# A nanobody against an AMED_5909 family protein

The binder covers a surface near the N-terminus of its target, an AMED_5909 family protein from Actinokineospora. A lysine-rich loop there leads into a helical patch where leucines and a proline lie among charged side chains. The binder is a 122-residue nanobody (VHH). Every structure and binding effect described here is computed, and none has been measured.

Target sequence: MKKVKEPRTLAEAHELLSPLCPGQDRPLAERLAFYRRSVQVYERIAEIDRAHHHEALYWVGRERAKAEEIEGRIRQQREVSGRVDSAG

Starting nanobody: QVQLVESGGGLVQAGGSLRLSCAASGSGFTILTMGWYRQAPGKQRELVAVISIGGVTLYADSVEGRSTISSDNAKNTVYLQLSSLKPEDTAVYYCNALATSKSNPSKVYSYWGQGTQVTVSS

In silico complex, binder last:
């Protein structure tokens, strides 16, 4: 067990996640990975940062919605790619 | 501009450990985070671990519990200790810094190192 300082407050979660948020021009899988991780972080914050429980749950919902939107876009892209013959 | 110099990659057997280092240099910037990404052949780049200037860390699910990121802010250097390595961890590992410049502190720039190969044999 080593020096792992996970975010413990809503402010710490924002400090870590805000600069990491990928732009909309980044690959969908990269964006999805970020939002899925962001959900996990805010879910934990909701459990341990008692003063900001409601606010953390708001962020969980917001980040989850973004992840779901991106999942849908990836599914659509797979359907298009699945029609492309990959015989080489 | 930010220049990143990586070291510590190599060949290791499954179950083994490696320590990666990355030193940042340059002027006119404020570093917000430093971290590690990796990319295996034919795959997209993925986050491994990141640490903010305040010492707050985040790990990818795939390495949680098997990696430790730390920093020496006085030296602008970040370290990644990888343990319990699996063949799936084989990739080129890239150091990343996210920073702002004095002239446009609202815009975040991404800087990358040259990459260091980590190969985990079974």
């Amino acid at each position: 067990m080593k020096k792992v300082k996970e975010p413990r407050t809503l402010a710490e979660a924002h400090e870590l996640l805000s600069p990491l948020c990928p732009g909309q021009d980044r690959p969908l899988a990269e964006r999805l990975a970020f939002y899925r991780r962001s959900v996990q972080v805010y879910e934990r914050i909701a459990e341990i940062d008692r003063a900001h429980h409601h606010e953390a749950l708001y962020w969980v919902g917001r980040e989850r919605a973004k992840a779901e939107e991106i999942e849908g876009r990836i599914r659509q892209q797979r359907e298009v790619s699945g029609r492309v013959d990959s015989a080489g | 501009q930010v220049q990143l110099v990586e070291s510590g990659g190599g060949l290791v057997q499954a179950g083994g450990s490696l320590r990666l280092s990355c030193a940042a240099s340059g002027s006119g910037f404020t570093i917000l985070t430093m971290g590690w990404y990796r990319q295996a052949p034919g795959k997209q780049r993925e986050l491994v671990a990141v640490i903010s200037i305040g010492g707050v860390t985040l790990y990818a699910d795939s390495v949680e519990g098997r990696s430790t990121i730390s920093s020496d802010n006085a030296k602008n250097t970040v370290y990644l200790q990888l343990s319990s390595l699996k063949p799936e961890d084989t990739a080129v590992y890239y150091c990343n810094a996210l920073a702002t410049s004095k002239s446009n502190p609202s815009k975040v720039y991404s800087y990358w190192g040259q990459g260091t190969q980590v190969t985990v044999s079974s």

Residues are numbered sequentially along each chain, not by an antibody scheme. At the start, CDR2 makes most of the contacts, while Leu32 of CDR1 and Leu98 of CDR3 rest against target Pro19. Mutations are always in the binder, and each variant is compared with the parent, meaning the best design up to that point.

## 1. Thr33 to Asn and Gly55 to Tyr

The binder is altered at CDR1 Thr33, which grazes target Pro19 and Leu20, and at CDR2 Gly55, which grazes target Lys5. Its predicted grip on the target is thereby loosened.

The variant has no reliable pose, so its contacts are unknown. Asn may suit the nonpolar patch less well than Thr, but either mutation could be responsible. The starting design remains the parent.

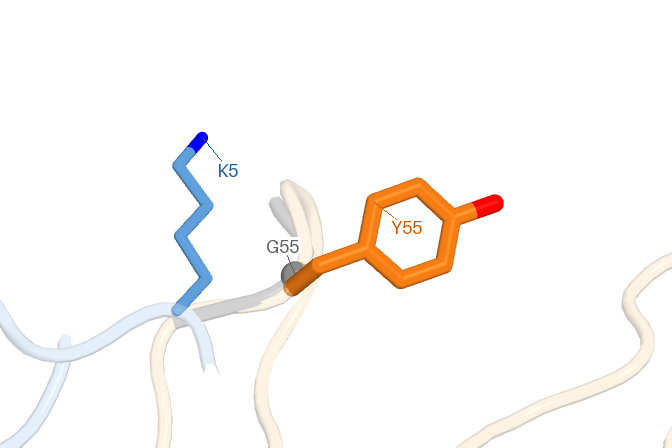
Gly55 to Tyr near target Lys5, overlaid on the parent's pose, with the old residue in gray, the new one in orange and the target in blue. These views use one predicted model apiece and draw its polar contacts as dashes; the description keeps to bonds found in a majority of the models.

## 2. Ile53 to Ser

Ile53 sits in CDR2 and has no persistent contact with the target. Changing it to Ser is expected to leave binding about as it is.

Ser53 makes no lasting contact either, which probably explains why the large nonpolar side chain is dispensable. Nearby, binder Val56 stops packing against target Leu16. The parent is unchanged.

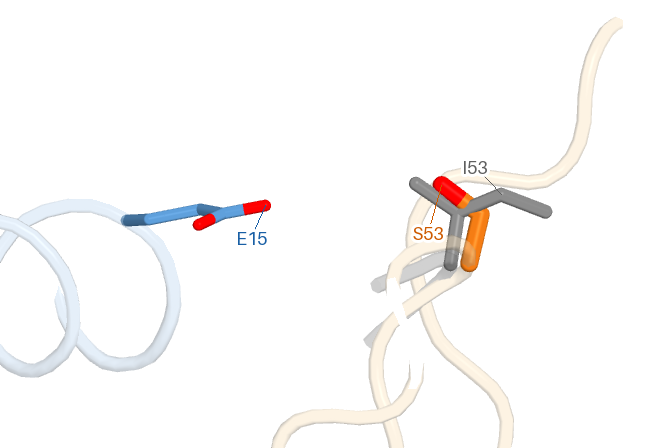
Ile53 to Ser, shown with target Glu15.

## 3. Ile53 to Ser and Val56 to Leu

Ser again replaces the non-contacting Ile53, and Leu replaces CDR2 Val56, which lies against target Pro7, Glu12 and Leu16. The predicted consequence is greatly strengthened binding.

Leu56 keeps those three partners and adds target Lys5 and Glu15, while Ser53 only brushes target Lys2. Since Ser53 alone changes little, the gain most likely comes from Leu56, although it is not tested without Ser53. One extra carbon appears to let it bridge the target's loop and helix, where even charged residues offer nonpolar stems to pack against. This variant becomes the parent.

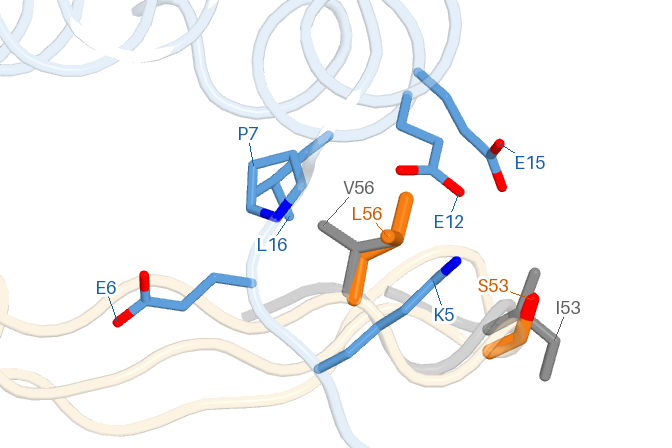
Val56 to Leu and Ile53 to Ser, with target Lys5, Glu6, Pro7, Glu12, Glu15 and Leu16.

## 4. Gly54 to Tyr and Gly55 to Glu

In CDR2, Gly54 lightly touches target Lys2 and Lys3, and Gly55 shares a backbone hydrogen bond with target Lys5. The model suggests that replacing them with Tyr and Glu leaves affinity far lower than before.

Glu55 keeps the backbone bond but forms no salt bridge with the lysines, and Tyr54 merely skims target Glu15. Glycine permits backbone angles that other residues resist, so losing both may strain the loop for little return. The two effects cannot be separated, and neither mutation is kept.

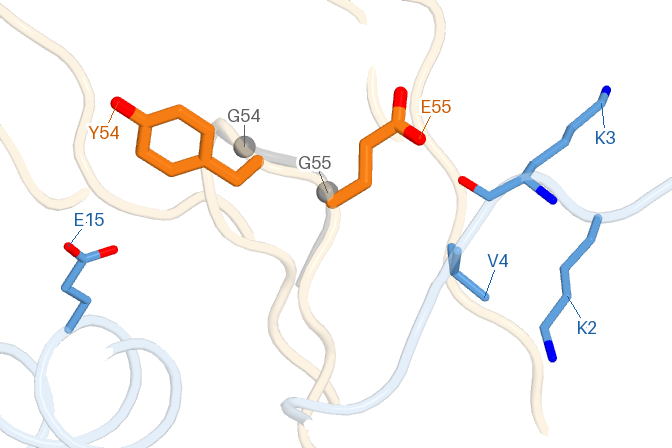
Gly54 to Tyr and Gly55 to Glu, with target Lys2, Lys3, Val4 and Glu15.

## 5. Thr57 to Tyr

CDR2 Thr57 packs against target Val4 and bonds twice to the backbone of target Lys5, through its own backbone and its side chain. For the Tyr57 variant, the predicted affinity declines.

Tyr57 contacts target Val4, Lys5 and Glu6 and retains the bond between backbones, but the side-chain bond is gone. The wider contact apparently fails to make up for a short hydroxyl placed right beside the target's main chain. Thr57 stays.

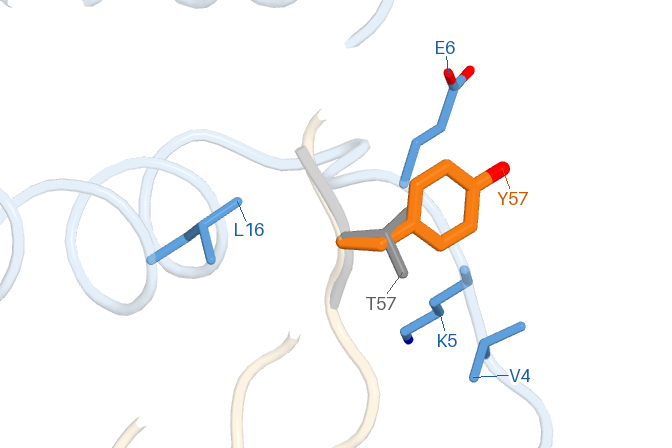
Thr57 to Tyr, with target Val4, Lys5, Glu6 and Leu16.

## 6. Ile51 to Leu and Leu58 to Phe

These CDR2 residues contact separate parts of the target, Ile51 lying against Val4 and Leu58 against Arg37. Changing them to Leu and Phe sharply weakens predicted binding.

No convincing pose emerges. Both mutations preserve hydrophobicity while altering shape, so the fit may depend on branching or size at one or both sites. The parent is retained.

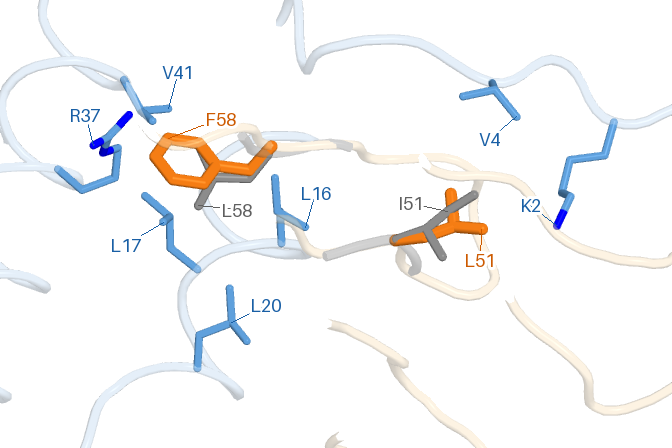
Ile51 to Leu and Leu58 to Phe, overlaid on the parent's pose near target Val4, Leu16, Leu20 and Arg37.

## 7. Ser52 to Leu

The binder is altered by Ser52 to Leu, at a CDR2 position that just reaches target Leu16. Its modelled grip is loosened considerably.

The variant cannot be placed on the target with confidence. A leucine facing a leucine sounds favorable, but light contact need not mean spare room. Leu may crowd the helix, or the loop may need the serine hydroxyl. Ser52 stays.

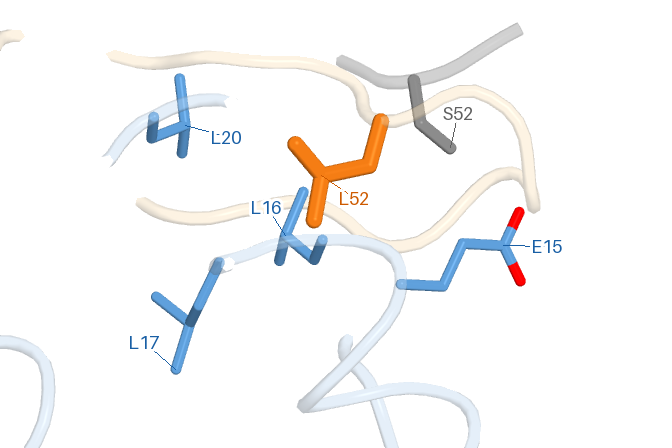
Ser52 to Leu, overlaid on the parent's pose beside target Glu15, Leu16, Leu17 and Leu20.

## 8. Leu32 to Phe and Ser52 to Phe

CDR1 Leu32 makes marginal contact with target Pro19, as Ser52 does with target Leu16. Putting Phe at both positions is expected to weaken binding greatly.

Again there is no dependable pose. The result fits the idea that position 52 has little space, though the contribution of Phe32 is unknown. Both mutations are dropped.

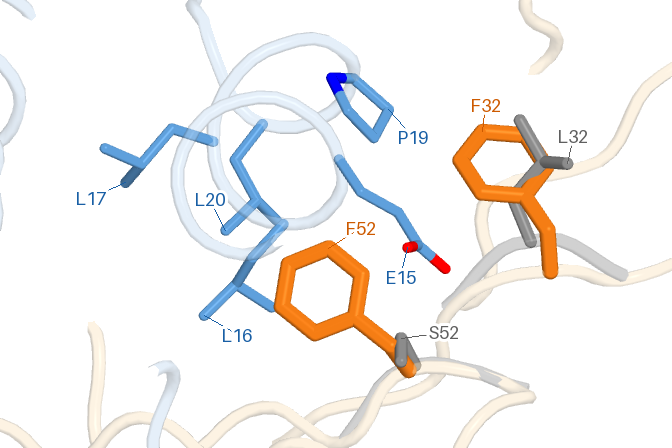
Leu32 to Phe and Ser52 to Phe, overlaid on the parent's pose along target Glu15, Leu16, Leu17, Pro19 and Leu20.

## 9. Ser53 to His

The parent's Ser53 has only a faint contact with target Lys2. The computed consequence of changing it to His is essentially preserved binding.

His53 finds no consistent partner. Ile, Ser and His have behaved similarly here, suggesting an exposed position that contributes little in these designs. The parent keeps Ser53.

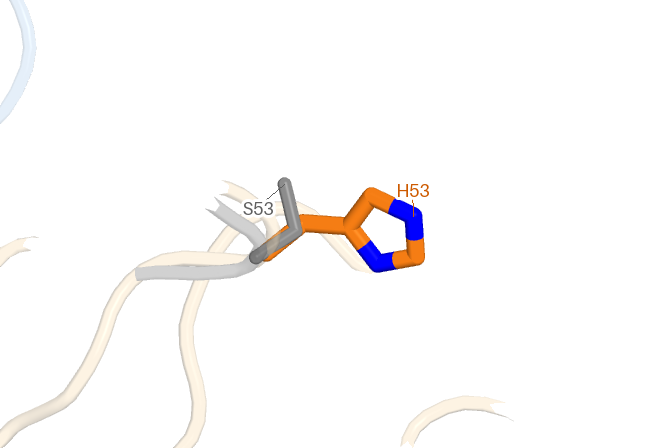
Ser53 to His, with no target residue near enough to be drawn.

## 10. Gly55 to Tyr

Gly55 holds target Lys5 through a hydrogen bond between their backbones. The model suggests that Gly55 to Tyr leaves affinity higher than before.

Tyr55 keeps that bond and packs against target Lys2 and Lys5, whose long carbon stems are plausible partners for a flat ring. Binder Ser52 now packs against target Leu16, and binder Ser53 hydrogen-bonds to target Glu15. Binder Arg45 is no longer close to the like-charged target Arg26, while binder Thr57 loses its packing with target Val4. The gain may therefore reflect both the ring and a resettled interface.

Variant 1 also carries Tyr55, but alongside Asn33 and without Ser53 or Leu56, so the setting evidently matters. The present variant becomes the parent.

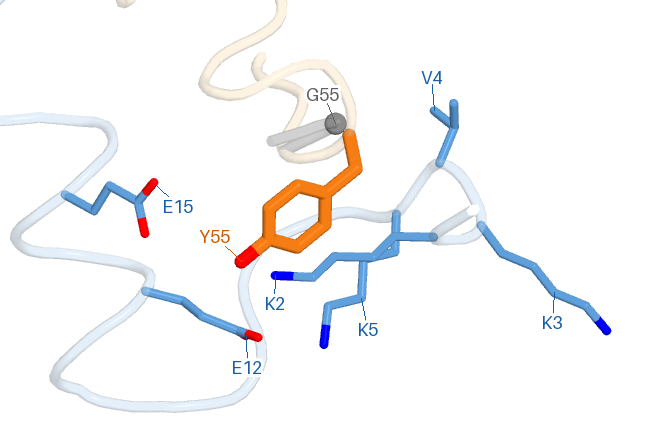
Gly55 to Tyr, with target Lys2, Lys3, Val4, Lys5, Glu12 and Glu15.

## 11. Tyr55 to Asn and Leu98 to Phe

Tyr55 rests on target Lys2 and Lys5 and bonds to the latter's backbone, while CDR3 Leu98 covers target Pro19 and Leu20. For the variant with Asn55 and Phe98, predicted affinity declines steeply.

Asn55 keeps the backbone bond but trades the lysine packing for target Val4, which binder Thr57 also regains. Binder Ser52 and Ser53 lose their contacts with target Leu16 and Glu15. Phe98 has the same partners as Leu98. This points toward the loss of Tyr55, though a cost from Phe98 cannot be excluded. Neither mutation is carried forward.

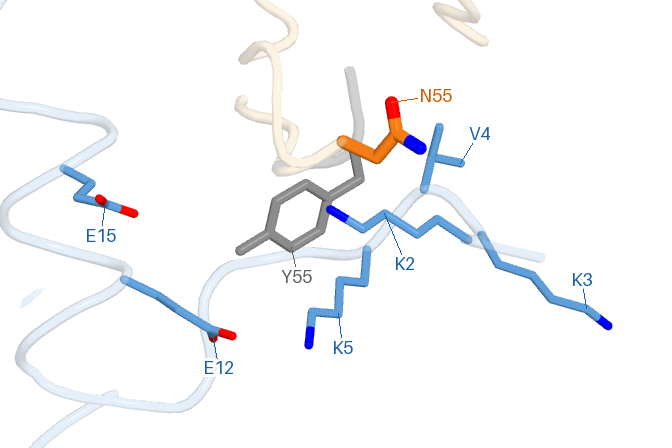
Tyr55 to Asn, with target Lys2, Lys3, Val4, Lys5, Glu12 and Glu15.

## 12. Ser52 to Tyr and Tyr55 to Phe

In this parent, Ser52 packs against target Leu16, and Tyr55 against target Lys2 and Lys5. Changing them to Tyr and Phe, respectively, greatly weakens modelled binding.

The complex has no trustworthy pose. Crowding at position 52 would agree with the Leu and Phe variants there, but this pair does not isolate it. The parent stands.

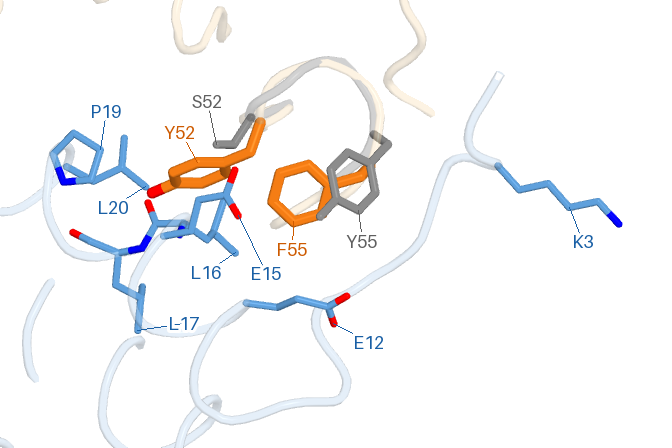
Ser52 to Tyr and Tyr55 to Phe, overlaid on the parent's pose near target Lys3, Glu12, Glu15, Leu16 and Leu20.

## 13. Tyr55 to Phe

The binder is altered by Tyr55 to Phe alone, removing the hydroxyl from the ring that lies on target Lys2 and Lys5. Its predicted grip becomes much looser.

No reliable pose is found, and the parent's contacts do not explain why, since its hydroxyl has no identified bonding partner. A polar tip may suit the charged surroundings better than a bare ring. This mutation could by itself account for variant 12, which weakens that evidence against Tyr52. Tyr55 stays.

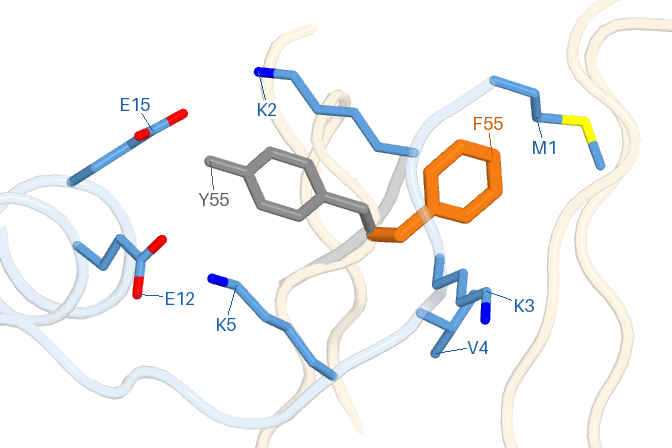
Tyr55 to Phe, overlaid on the parent's pose among target Met1 through Lys5, Glu12 and Glu15.

## 14. Thr33 to Asn and Leu56 to Phe

Thr33 skims target Pro19 and Leu20, while Leu56 nestles among target Lys5, Pro7, Glu12 and Glu15. Replacing them with Asn and Phe is expected to weaken binding severely.

The binder adopts a different pose. Asn33 hydrogen-bonds to the backbone of target Glu15, and Phe56 lies against target Val4, Glu15 and Leu16. The ring may be too bulky for the leucine's site, but Asn33 could also drive the shift. Both mutations are discarded.

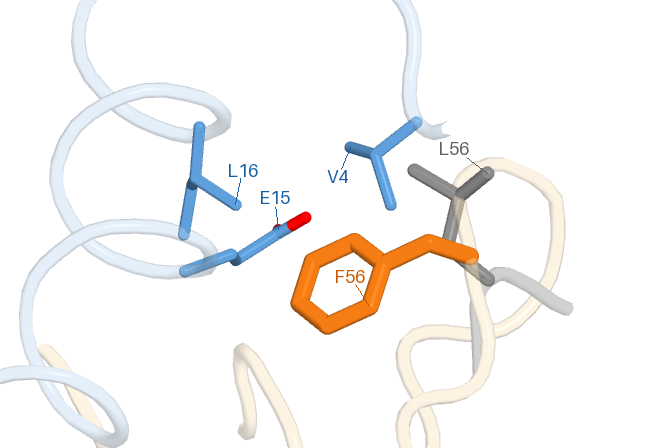
Leu56 to Phe with target Val4, Glu15 and Leu16, the parent overlaid on the variant's pose.

## 15. Gly54 to Pro

Gly54, in the CDR2 turn, is in slight contact with target Val4. The predicted consequence of changing it to Pro is much weaker binding.

The variant has no credible pose. Proline restricts the backbone and removes its amide hydrogen, so it may distort the turn that presents binder residues 55 to 57. As in variant 4, a need for glycine's flexibility is a plausible reading. Gly54 stays.

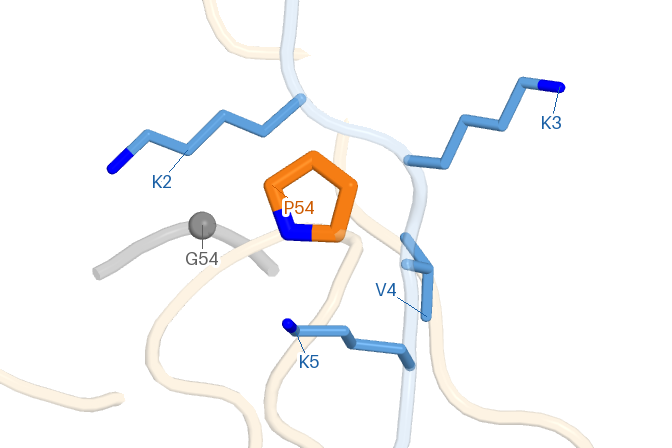
Gly54 to Pro, overlaid on the parent's pose beside target Lys2, Lys3, Val4 and Lys5.

## 16. Val50 to Phe and Leu56 to His

CDR2 Val50 sits against target Leu20, and Leu56 against target Lys5, Pro7, Glu12 and Glu15. The model suggests that Phe50 together with His56 leaves affinity far below the parent's.

No pose can be assigned with confidence. Phe may overfill the space at target Leu20, and His is flatter and more polar than the leucine it replaces, but their separate effects are unknown. The parent is kept.

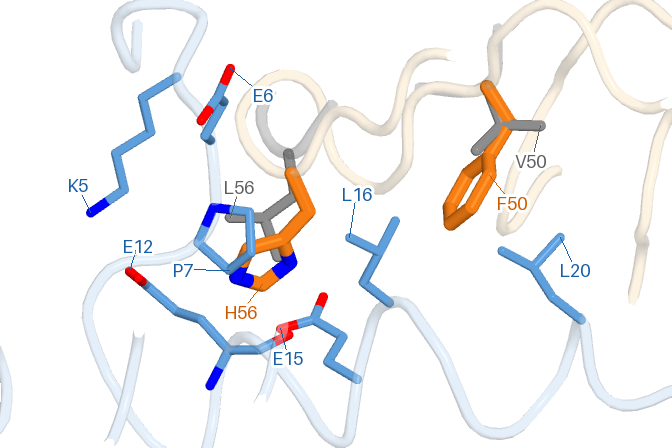
Val50 to Phe and Leu56 to His, overlaid on the parent's pose near target Lys5, Pro7, Glu12, Glu15, Leu16 and Leu20.

## The resulting design

The best design is variant 10, carrying Ile53 to Ser, Gly55 to Tyr and Val56 to Leu. It is predicted to bind far better than the starting nanobody, with moderate confidence in the modelled interface.

Final nanobody: QVQLVESGGGLVQAGGSLRLSCAASGSGFTILTMGWYRQAPGKQRELVAVISSGYLTLYADSVEGRSTISSDNAKNTVYLQLSSLKPEDTAVYYCNALATSKSNPSKVYSYWGQGTQVTVSS

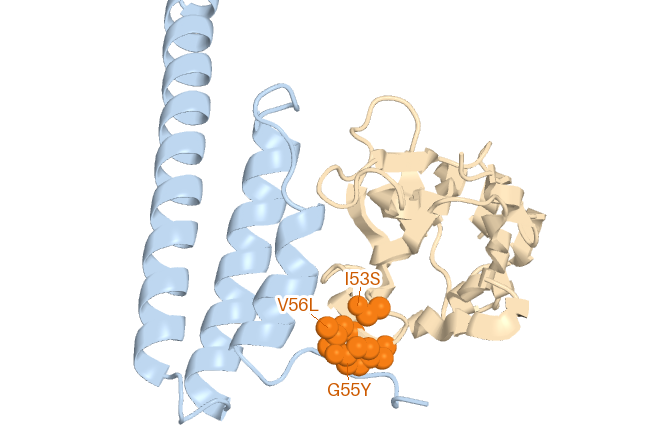
The whole final complex, with the target in pale blue, the binder in pale orange and the side chains that differ from the start as orange spheres.

## What the target wants from a binder

The predictions favor a CDR2 that holds the target's N-terminal loop and neighboring helix together. Binder positions 55 and 57 hydrogen-bond to the backbone of target Lys5. Tyr is preferred at 55, against target Lys2 and Lys5, and Thr at 57, where its hydroxyl adds a bond. Leu at 56 spans target Lys5, Pro7, Glu12 and Glu15, and is the likely source of the largest predicted gain. A small Ser at 52 and a flexible Gly at 54 appear to support this arrangement. Position 53 looks more permissive, although its Ser bonds to target Glu15 once Tyr55 is present.

Aliphatic side chains supply the surrounding packing: binder Val50 on target Leu20, Ile51 on target Val4, Leu58 on target Leu16 and Arg37, and Leu98 on target Pro19 and Leu20. At the polar edge, the backbone of binder Tyr59 bonds to target Arg37, and binder Asp61 bonds to target Gln40. Binder Glu64 remains near the like-charged target Glu6, a possible repulsion that no variant tests.

The single mutations that the predictions disfavor are Leu at 52, Pro at 54, Phe at 55 and Tyr at 57. Variants with Asn at 33, or Phe at 32, 50, 56, 58 or 98, also fare poorly, but these appear only in pairs and warrant caution more than exclusion. Overall, added bulk is favored only where it extends packing while preserving the CDR2 turn and its bonds to the target's backbone.